Nanobody substitutions against a dinitrogenase cofactor biosynthesis protein

The target is the dinitrogenase iron-molybdenum cofactor biosynthesis protein from Methanohalophilus.

Target sequence: MKICITSKNNTSDSEIETRFGRTPYFIIADTENGEFEAVGNPAAGATGGAGIQAAQEVAKMKADVLITGNVGPNAYEVLSTAGIEVVTTSGVSVKEAIEQYNNGTLGKVSGPTAKAHAGMGRGQGRGGKK

Starting nanobody, numbered sequentially along the chain: DVQLQASGGGSVQAGGSLRLSCVASQNVSDLIITGWYRQVPGSQRERVALILVDVKNYAGSVEGRFTISRDNAKNSIYLQMNNLKPEDSAVYYCRATENGKYWGQGTQVTVSS

Folding the sequences together gives this model.
């Protein structure tokens, strides 16, 4: 299983980056080969379409799970089409986010969590916009 | 960097048990991925068991027979191998992954019929 986490820095102690498309780093934890790596996000500096570009990078890395904060509708469509499970958290380290995922305490997302170019709502309070 | 020292290999008859140990140079609780891999000559290393933060993961061929554990007080990762079979014969490697990739030296396990 390959877990991708958006992160403000390149270590397991780094805080989760809640803005998916502009994350400085993707952190990859892979249980098949025992890898834990940080990869810079080439989309972080994009003038537009950062969410789609970031989602394409995550799909190219063949992630099974994405742990992040907020995902726009276009990025979510790319991730969903690639069969990537999206789960959300905030205010924790990468290590803590993985622990929360292992315990089943992260909010699963079945649709986008942020409006395109609009304010961010964590966890969409009323249970699924679907 | 993490230094890993693996031990506990040896020869046993089928149905026997062995316990592999791997001592790490830093707190094993701080390591994101810790585990055991094995390699038969001419094959790639394969996952035997690992711990991702706090969850254990096993290869299907060893599930129910092998148990991975971590002892934070001793900075150690263990593999308890029960009901050993000849096909479990391999060089076993411990691994730790945190902001780098660390392997212990291998320890030979030989299971005779």
């Amino acid at each position: 299983m390959k877990i991708c986490i958006t992160s403000k820095n390149n270590t397991s102690d780094s805080e989760i980056e809640t803005r998916f498309g502009r994350t400085p780093y993707f952190i990859i934890a892979d249980t098949e080969n025992g890898e834990f790596e940080a990869v810079g996000n080439p989309a972080a500096g994009a003038t537009g379409g950062a969410g789609i570009q970031a989602a394409q990078e995550v799909a190219k890395m063949k992630a099974d799970v994405l742990i992040t904060g907020n995902v726009g509708p276009n990025a979510y469509e790319v991730l969903s089409t690639a069969g990537i499970e999206v789960v959300t958290t905030s205010g924790v380290s990468v290590k803590e986010a993985i622990e929360q995922y292992n315990n089943g305490t992260l909010g699963k997302v079945s649709g986008p969590t942020a409006k395109a170019h609009a304010g961010m709502g964590r966890g969409q309070g009323r249970g699924g916009k679907k | 960097d993490v230094q890993l020292q693996a031990s506990g290999g040896g020869s046993v008859q089928a149905g026997g048990s062995l316990r592999l140990s791997c001592v790490a140079s830093q707190n094993v609780s701080d390591l994101i991925i810790t585990g055991w891999y094995r390699q038969v000559p001419g094959s790639q290393r394969e996952r035997v068991a690992l711990i991702l933060v706090d969850v254990k993961n096993y290869a299907g061929s060893v599930e129910g027979r092998f148990t991975i554990s971590r002892d934070n007080a001793k900075n150690s990762i263990y593999l308890q191998m029960n009901n050993l079979k000849p096909e479990d014969s391999a060089v076993y490697y411990c691994r730790a992954t945190e902001n780098g990739k660390y392997w212990g030296q291998g320890t030979q396990v030989t299971v005779s019929s």

Every structure and binding outcome described here is a computed prediction, not a measurement.

What happens when the starting nanobody, our first reference, takes L50R and L52S in CDR2?

Result: Predicted affinity falls, and the mutant has no reliable pose. In the reference, both leucines rest against target Thr31, and Leu52 also meets target Ile98. A charged arginine and a small polar serine probably replace this packing poorly, though their effects cannot be separated.

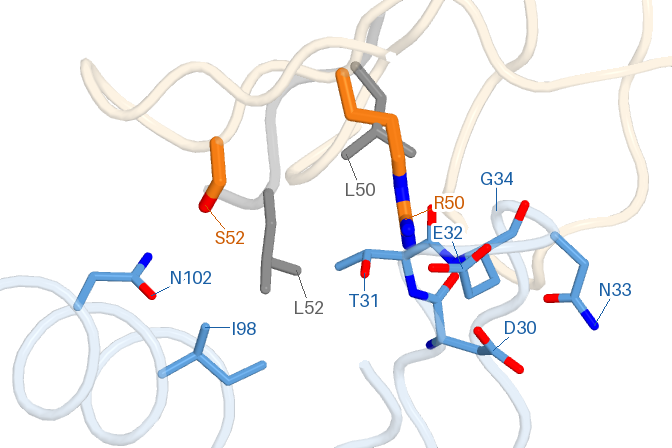
L50R and L52S laid onto the reference pose, with old side chains gray, new ones orange and target residues, including Thr31 and Ile98, blue. Here and below, any dashes link polar atoms that lie close in one sampled model; some don't hold up in repeat predictions, and the text doesn't count them.

How does the nanobody fare with S29V in CDR1 and L50I in CDR2?

Result: Predicted affinity is about the same, so the reference stays. Ser29 makes a backbone hydrogen bond to target Lys95, which valine could in principle keep, and isoleucine is hydrophobic like Leu50. The mutant's placement is too uncertain to confirm either contact.

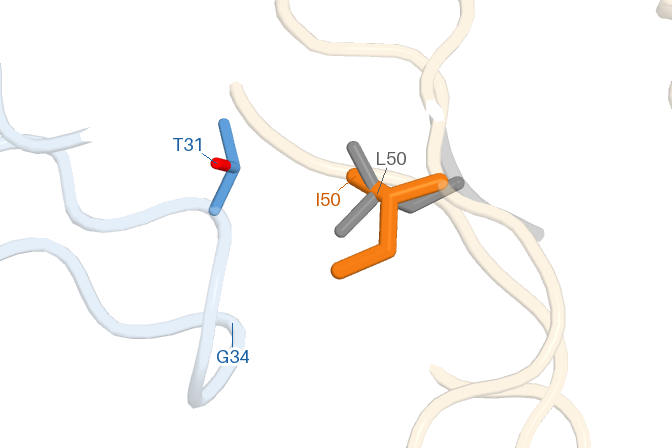
L50I beside target Thr31 and Gly34.

What does I33F in CDR1 do?

Result: Predicted binding is essentially unchanged, and the substitution is set aside. Ile33 touches target Gly34, whereas the larger ring also reaches target Ala29, Asp30, Thr31 and Glu35. Hydrogen bonds appear elsewhere, but binder Leu50 loses target Thr31. Broader contact brings no clear advantage here.

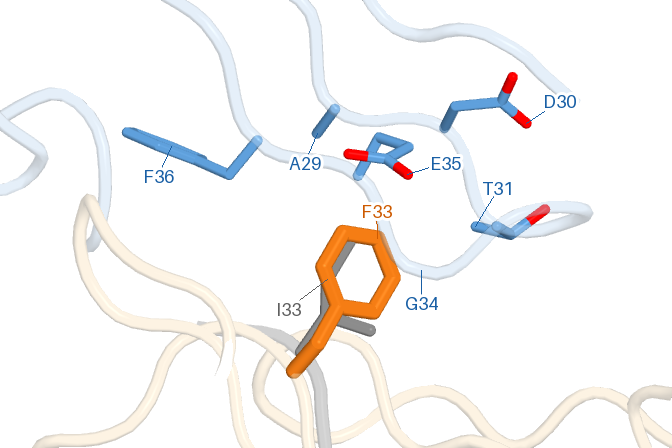
I33F with target Ala29, Thr31, Gly34 and Glu35.

What follows from V53G in CDR2?

Result: The substitution is predicted to diminish binding. Valine lies against Ile98 and Glu99 on a target helix. Glycine removes that side chain and loosens the backbone, which may explain why the mutant finds no dependable pose.

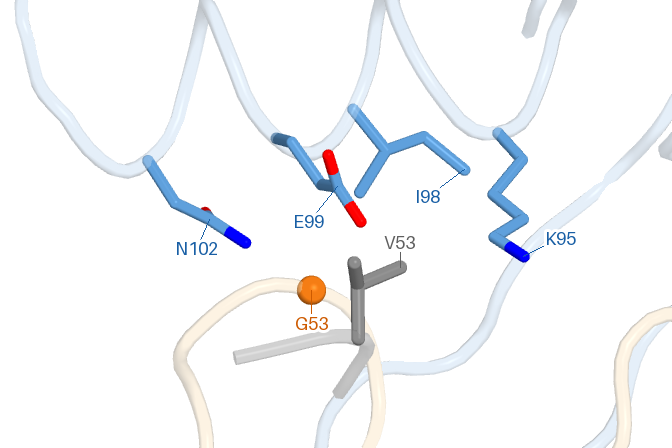
V53G near target Lys95, Ile98 and Glu99.

Does L52I in CDR2 make a difference?

Result: Predicted affinity decreases, and the mutant cannot be placed with confidence. Leu52 nestles against target Thr31 and Ile98 while its backbone hydrogen-bonds to target Asn102. Isoleucine is the same size but branches nearer the backbone, so shape seems to matter here.

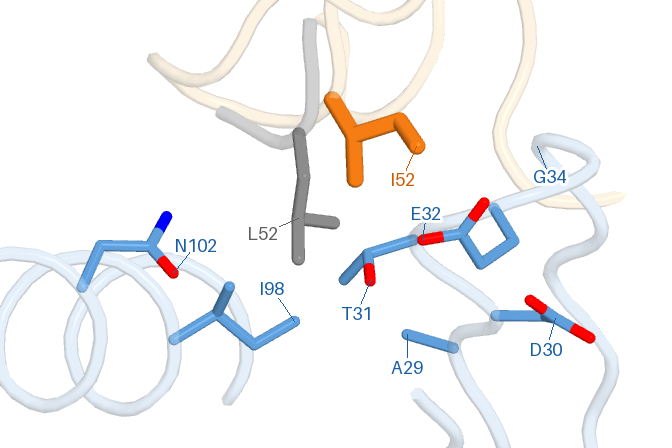
L52I among target Thr31, Ile98 and Asn102.

What is the effect of D54N in CDR2 with E98D in CDR3?

Result: Predicted affinity rises, and this mutant becomes the reference. Asp54 hydrogen-bonds to target Asn102 but sits near the like charge of target Glu99. Neutral Asn54 keeps that bond and adds one to target Asn103. Binder residue 98 hydrogen-bonds to target Ser12 either way. The contacts point toward position 54, but neither substitution is tested alone.

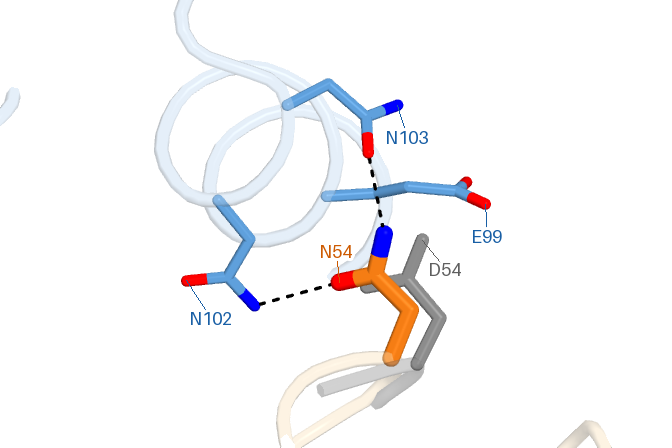
D54N with target Glu99, Asn102 and Asn103.

How does this reference respond to N57Y in CDR2?

Result: The substitution is predicted to boost binding and is carried forward. Asparagine only grazes target Thr31, while tyrosine settles against it, probably because its ring offers more reach and surface. Binder Arg47 and Arg95 also gain hydrogen bonds to the target backbone, at Thr31 and Asn33 respectively.

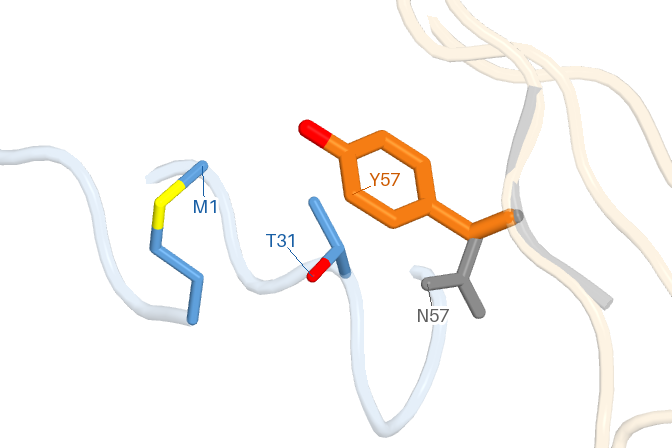
N57Y beside target Met1 and Thr31.

What about N54Y in CDR2?

Result: Predicted affinity falls sharply, and no trustworthy pose emerges. Asn54 hydrogen-bonds to target Asn102 and Asn103, and a bulky tyrosine probably cannot reproduce that geometry. Being uncharged does not appear to be enough at this position.

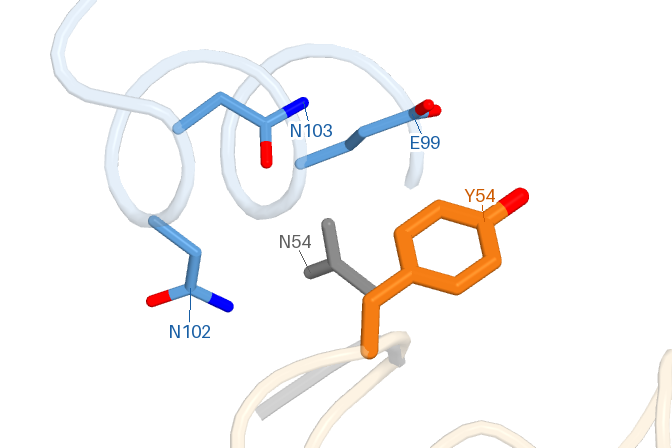
N54Y near target Glu99, Asn102 and Asn103.

What comes of V55K in CDR2?

Result: Predicted affinity increases, and Lys55 joins the reference. Valine and lysine both lean on target Asn102, and no new salt bridge appears, so the contacts do not explain the gain.

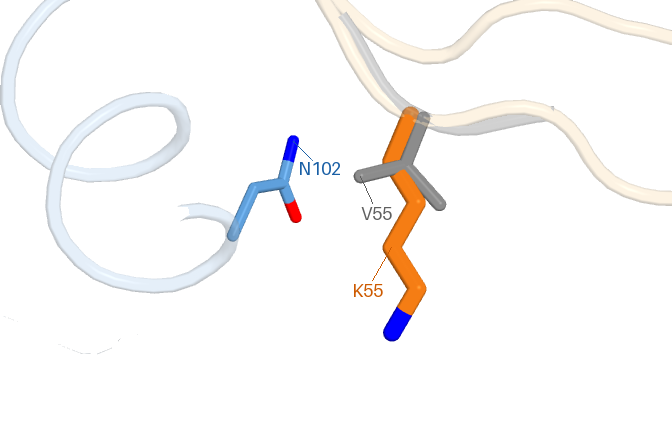
V55K next to target Asn102.

How do I33F in CDR1 and T97F in CDR3 behave together?

Result: The pair is predicted to diminish binding. Phe33 extends its contact from target Gly34 to Glu35 and Phe36. Phe97 touches target Gly34 but gives up threonine's hydrogen bond to that backbone and its contact with target Phe36. Binder Arg95 also loses its bonds to the target backbone at Asn33 and Gly34. The added rings may not repay these polar losses.

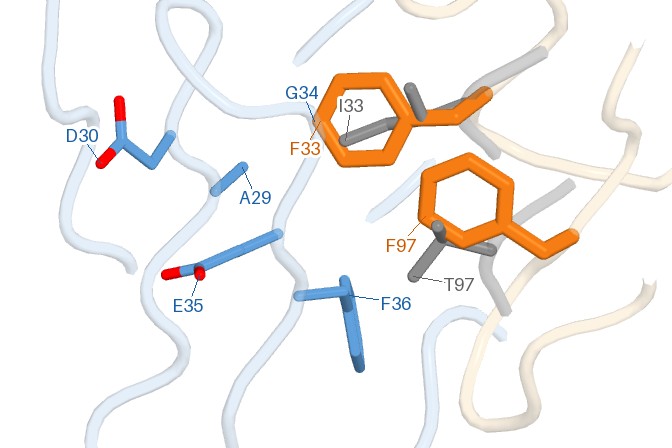
I33F and T97F with target Gly34, Glu35 and Phe36.

What if CDR2 takes both L52F and Y57V?

Result: Predicted affinity decreases. Phe52 keeps leucine's contacts and also reaches target Ile3 and Ala29, but Val57 loses tyrosine's hold on target Met1 and Thr31. That loss may outweigh the extra packing, although Phe52 could carry its own cost.

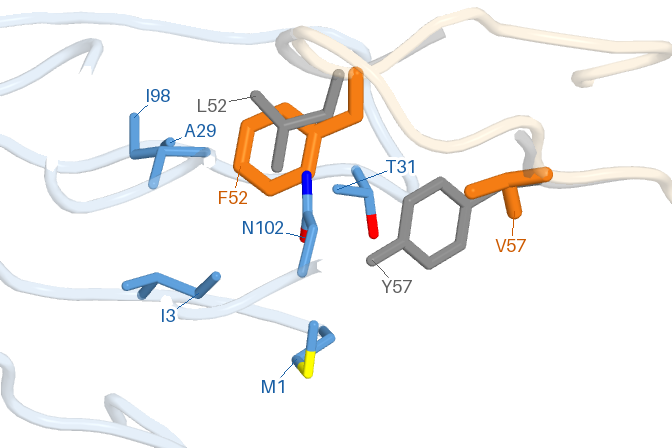
L52F and Y57V among target Met1, Ile3, Ala29, Thr31 and Ile98.

Where do V53W in CDR2 and R95D in CDR3 lead?

Result: Predicted affinity falls steeply, leaving no credible pose. Val53 fits against target Lys95, Ile98 and Glu99, where tryptophan may be too large. Binder Arg95 hydrogen-bonds to the target backbone and forms a salt bridge with target Glu35, which aspartate would tend to repel. Either substitution could be responsible.

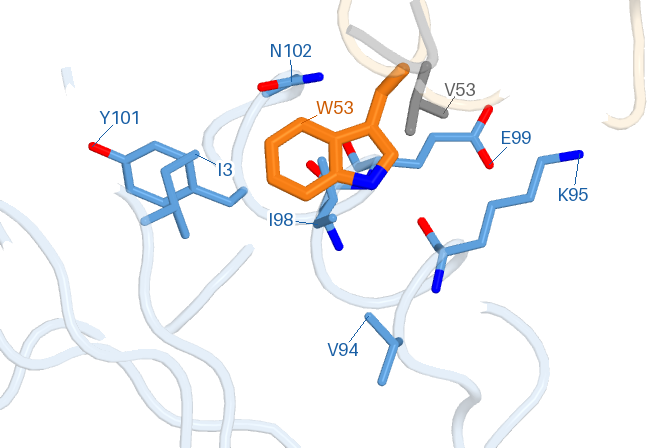
V53W laid onto the reference pose, near target Lys95, Ile98 and Glu99.

What does Y57A in CDR2 do alone?

Result: Predicted affinity decreases. Tyrosine covers target Met1 and Thr31, whereas alanine scarcely reaches Thr31. Binder Tyr37 and Lys101 also lose packing, against target Asn33 and Glu35 respectively. This single substitution supports the inference that the ring at position 57 contributes.

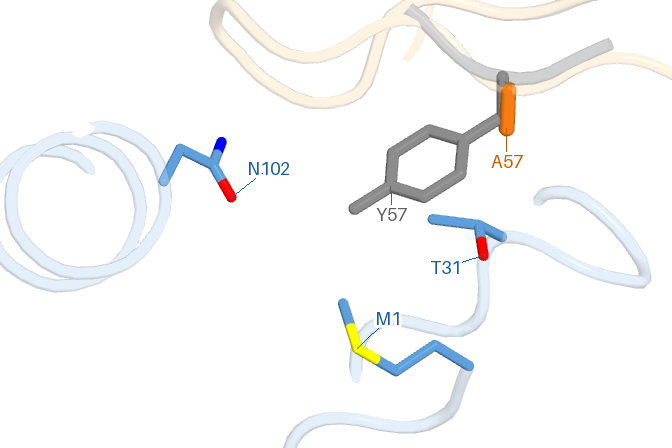
Y57A beside target Met1 and Thr31.

How do S29A and I32Y in CDR1 affect the design?

Result: They are predicted to diminish binding greatly. Binder Ala29 retains serine's backbone hydrogen bond to target Lys95. Tyr32 still touches target Ser12 and Phe36 but loses isoleucine's contact with Lys95, and binder Lys101 loses a salt bridge to target Glu37. A poor fit for tyrosine is plausible, though not isolated.

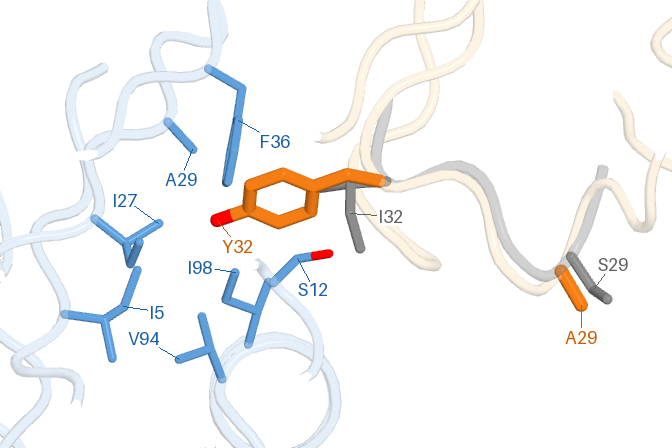
S29A and I32Y with target Ser12, Phe36 and Ile98.

What happens with L31F and I33F in CDR1?

Result: Predicted affinity rises, making this mutant the reference. Leu31 has no lasting contact, and Phe31 only brushes target Lys95. Phe33 spreads beyond target Gly34 to Ala29, Thr31, Glu35 and Phe36. Binder Ile32 gains target Ile98, while binder Thr97 loses its contacts with target Gly34 and Phe36. Since I33F alone is neutral in the starting nanobody, the gain may depend on Phe31 or on the substitutions adopted since.

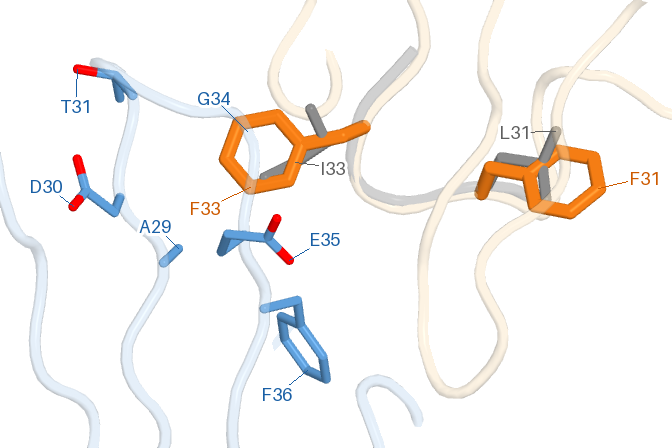
L31F and I33F with target Ala29, Thr31, Gly34, Glu35 and Phe36.

What is the outcome of I32Y in CDR1 with Y57A in CDR2?

Result: Predicted affinity decreases by a wide margin. Tyr32 leaves target Lys95, picks up target Ala29 and Gly34, and hydrogen-bonds to the backbone of target Asp30. Binder Phe33 loses target Ala29, Thr31 and Glu35, suggesting that the neighboring rings compete for space. Ala57 also gives up tyrosine's contacts with target Met1 and Thr31.

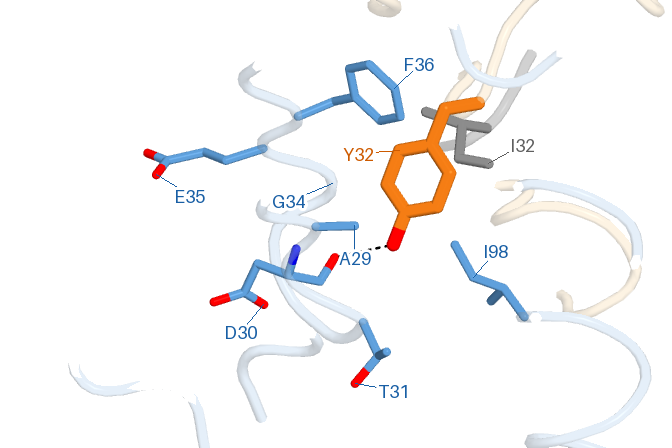
I32Y among target Ala29, Asp30, Gly34, Phe36 and Ile98.

The best design overall carries L31F, I33F, D54N, V55K, N57Y and E98D. Its predicted affinity is far higher than that of the starting nanobody, and its interface is modelled with confidence.

Final sequence: DVQLQASGGGSVQAGGSLRLSCVASQNVSDFIFTGWYRQVPGSQRERVALILVNKKYYAGSVEGRFTISRDNAKNSIYLQMNNLKPEDSAVYYCRATDNGKYWGQGTQVTVSS

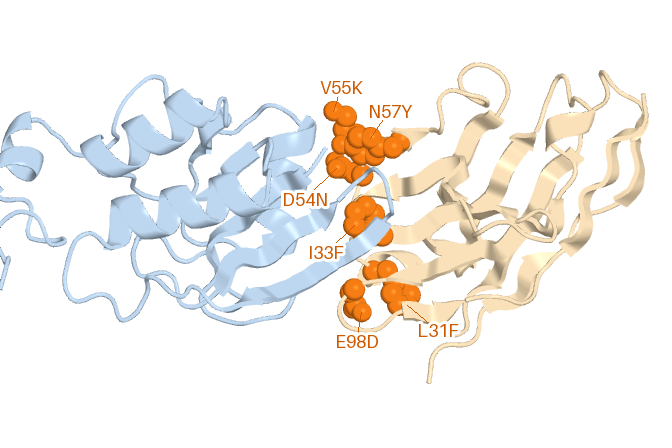
The final complex, with the target pale blue, the binder pale orange and the substituted side chains as orange spheres.

The predictions favor a binder that covers the target's strand and loop segment from Ala29 to Phe36 and its helix from Lys95 to Asn103. Against the first, they favor an aromatic ring at binder position 57 and accommodate Phe33, which improves the design when introduced with Phe31. Binder Arg95 and Lys101 supply positive charge beside target Glu35, while framework Tyr37 and Arg47 hydrogen-bond to the target backbone. Toward the helix, they favor the binder's aliphatic Ile32, Leu52 and Val53, a compact neutral hydrogen-bonding residue at 54, and lysine over valine at 55.

The predictions disfavor isoleucine at binder position 52, glycine at 53, tyrosine at 54 and small side chains at 57. On the less direct evidence of paired substitutions, they also argue against tyrosine at 32, L50R with L52S, V53W with R95D, and T97F with I33F.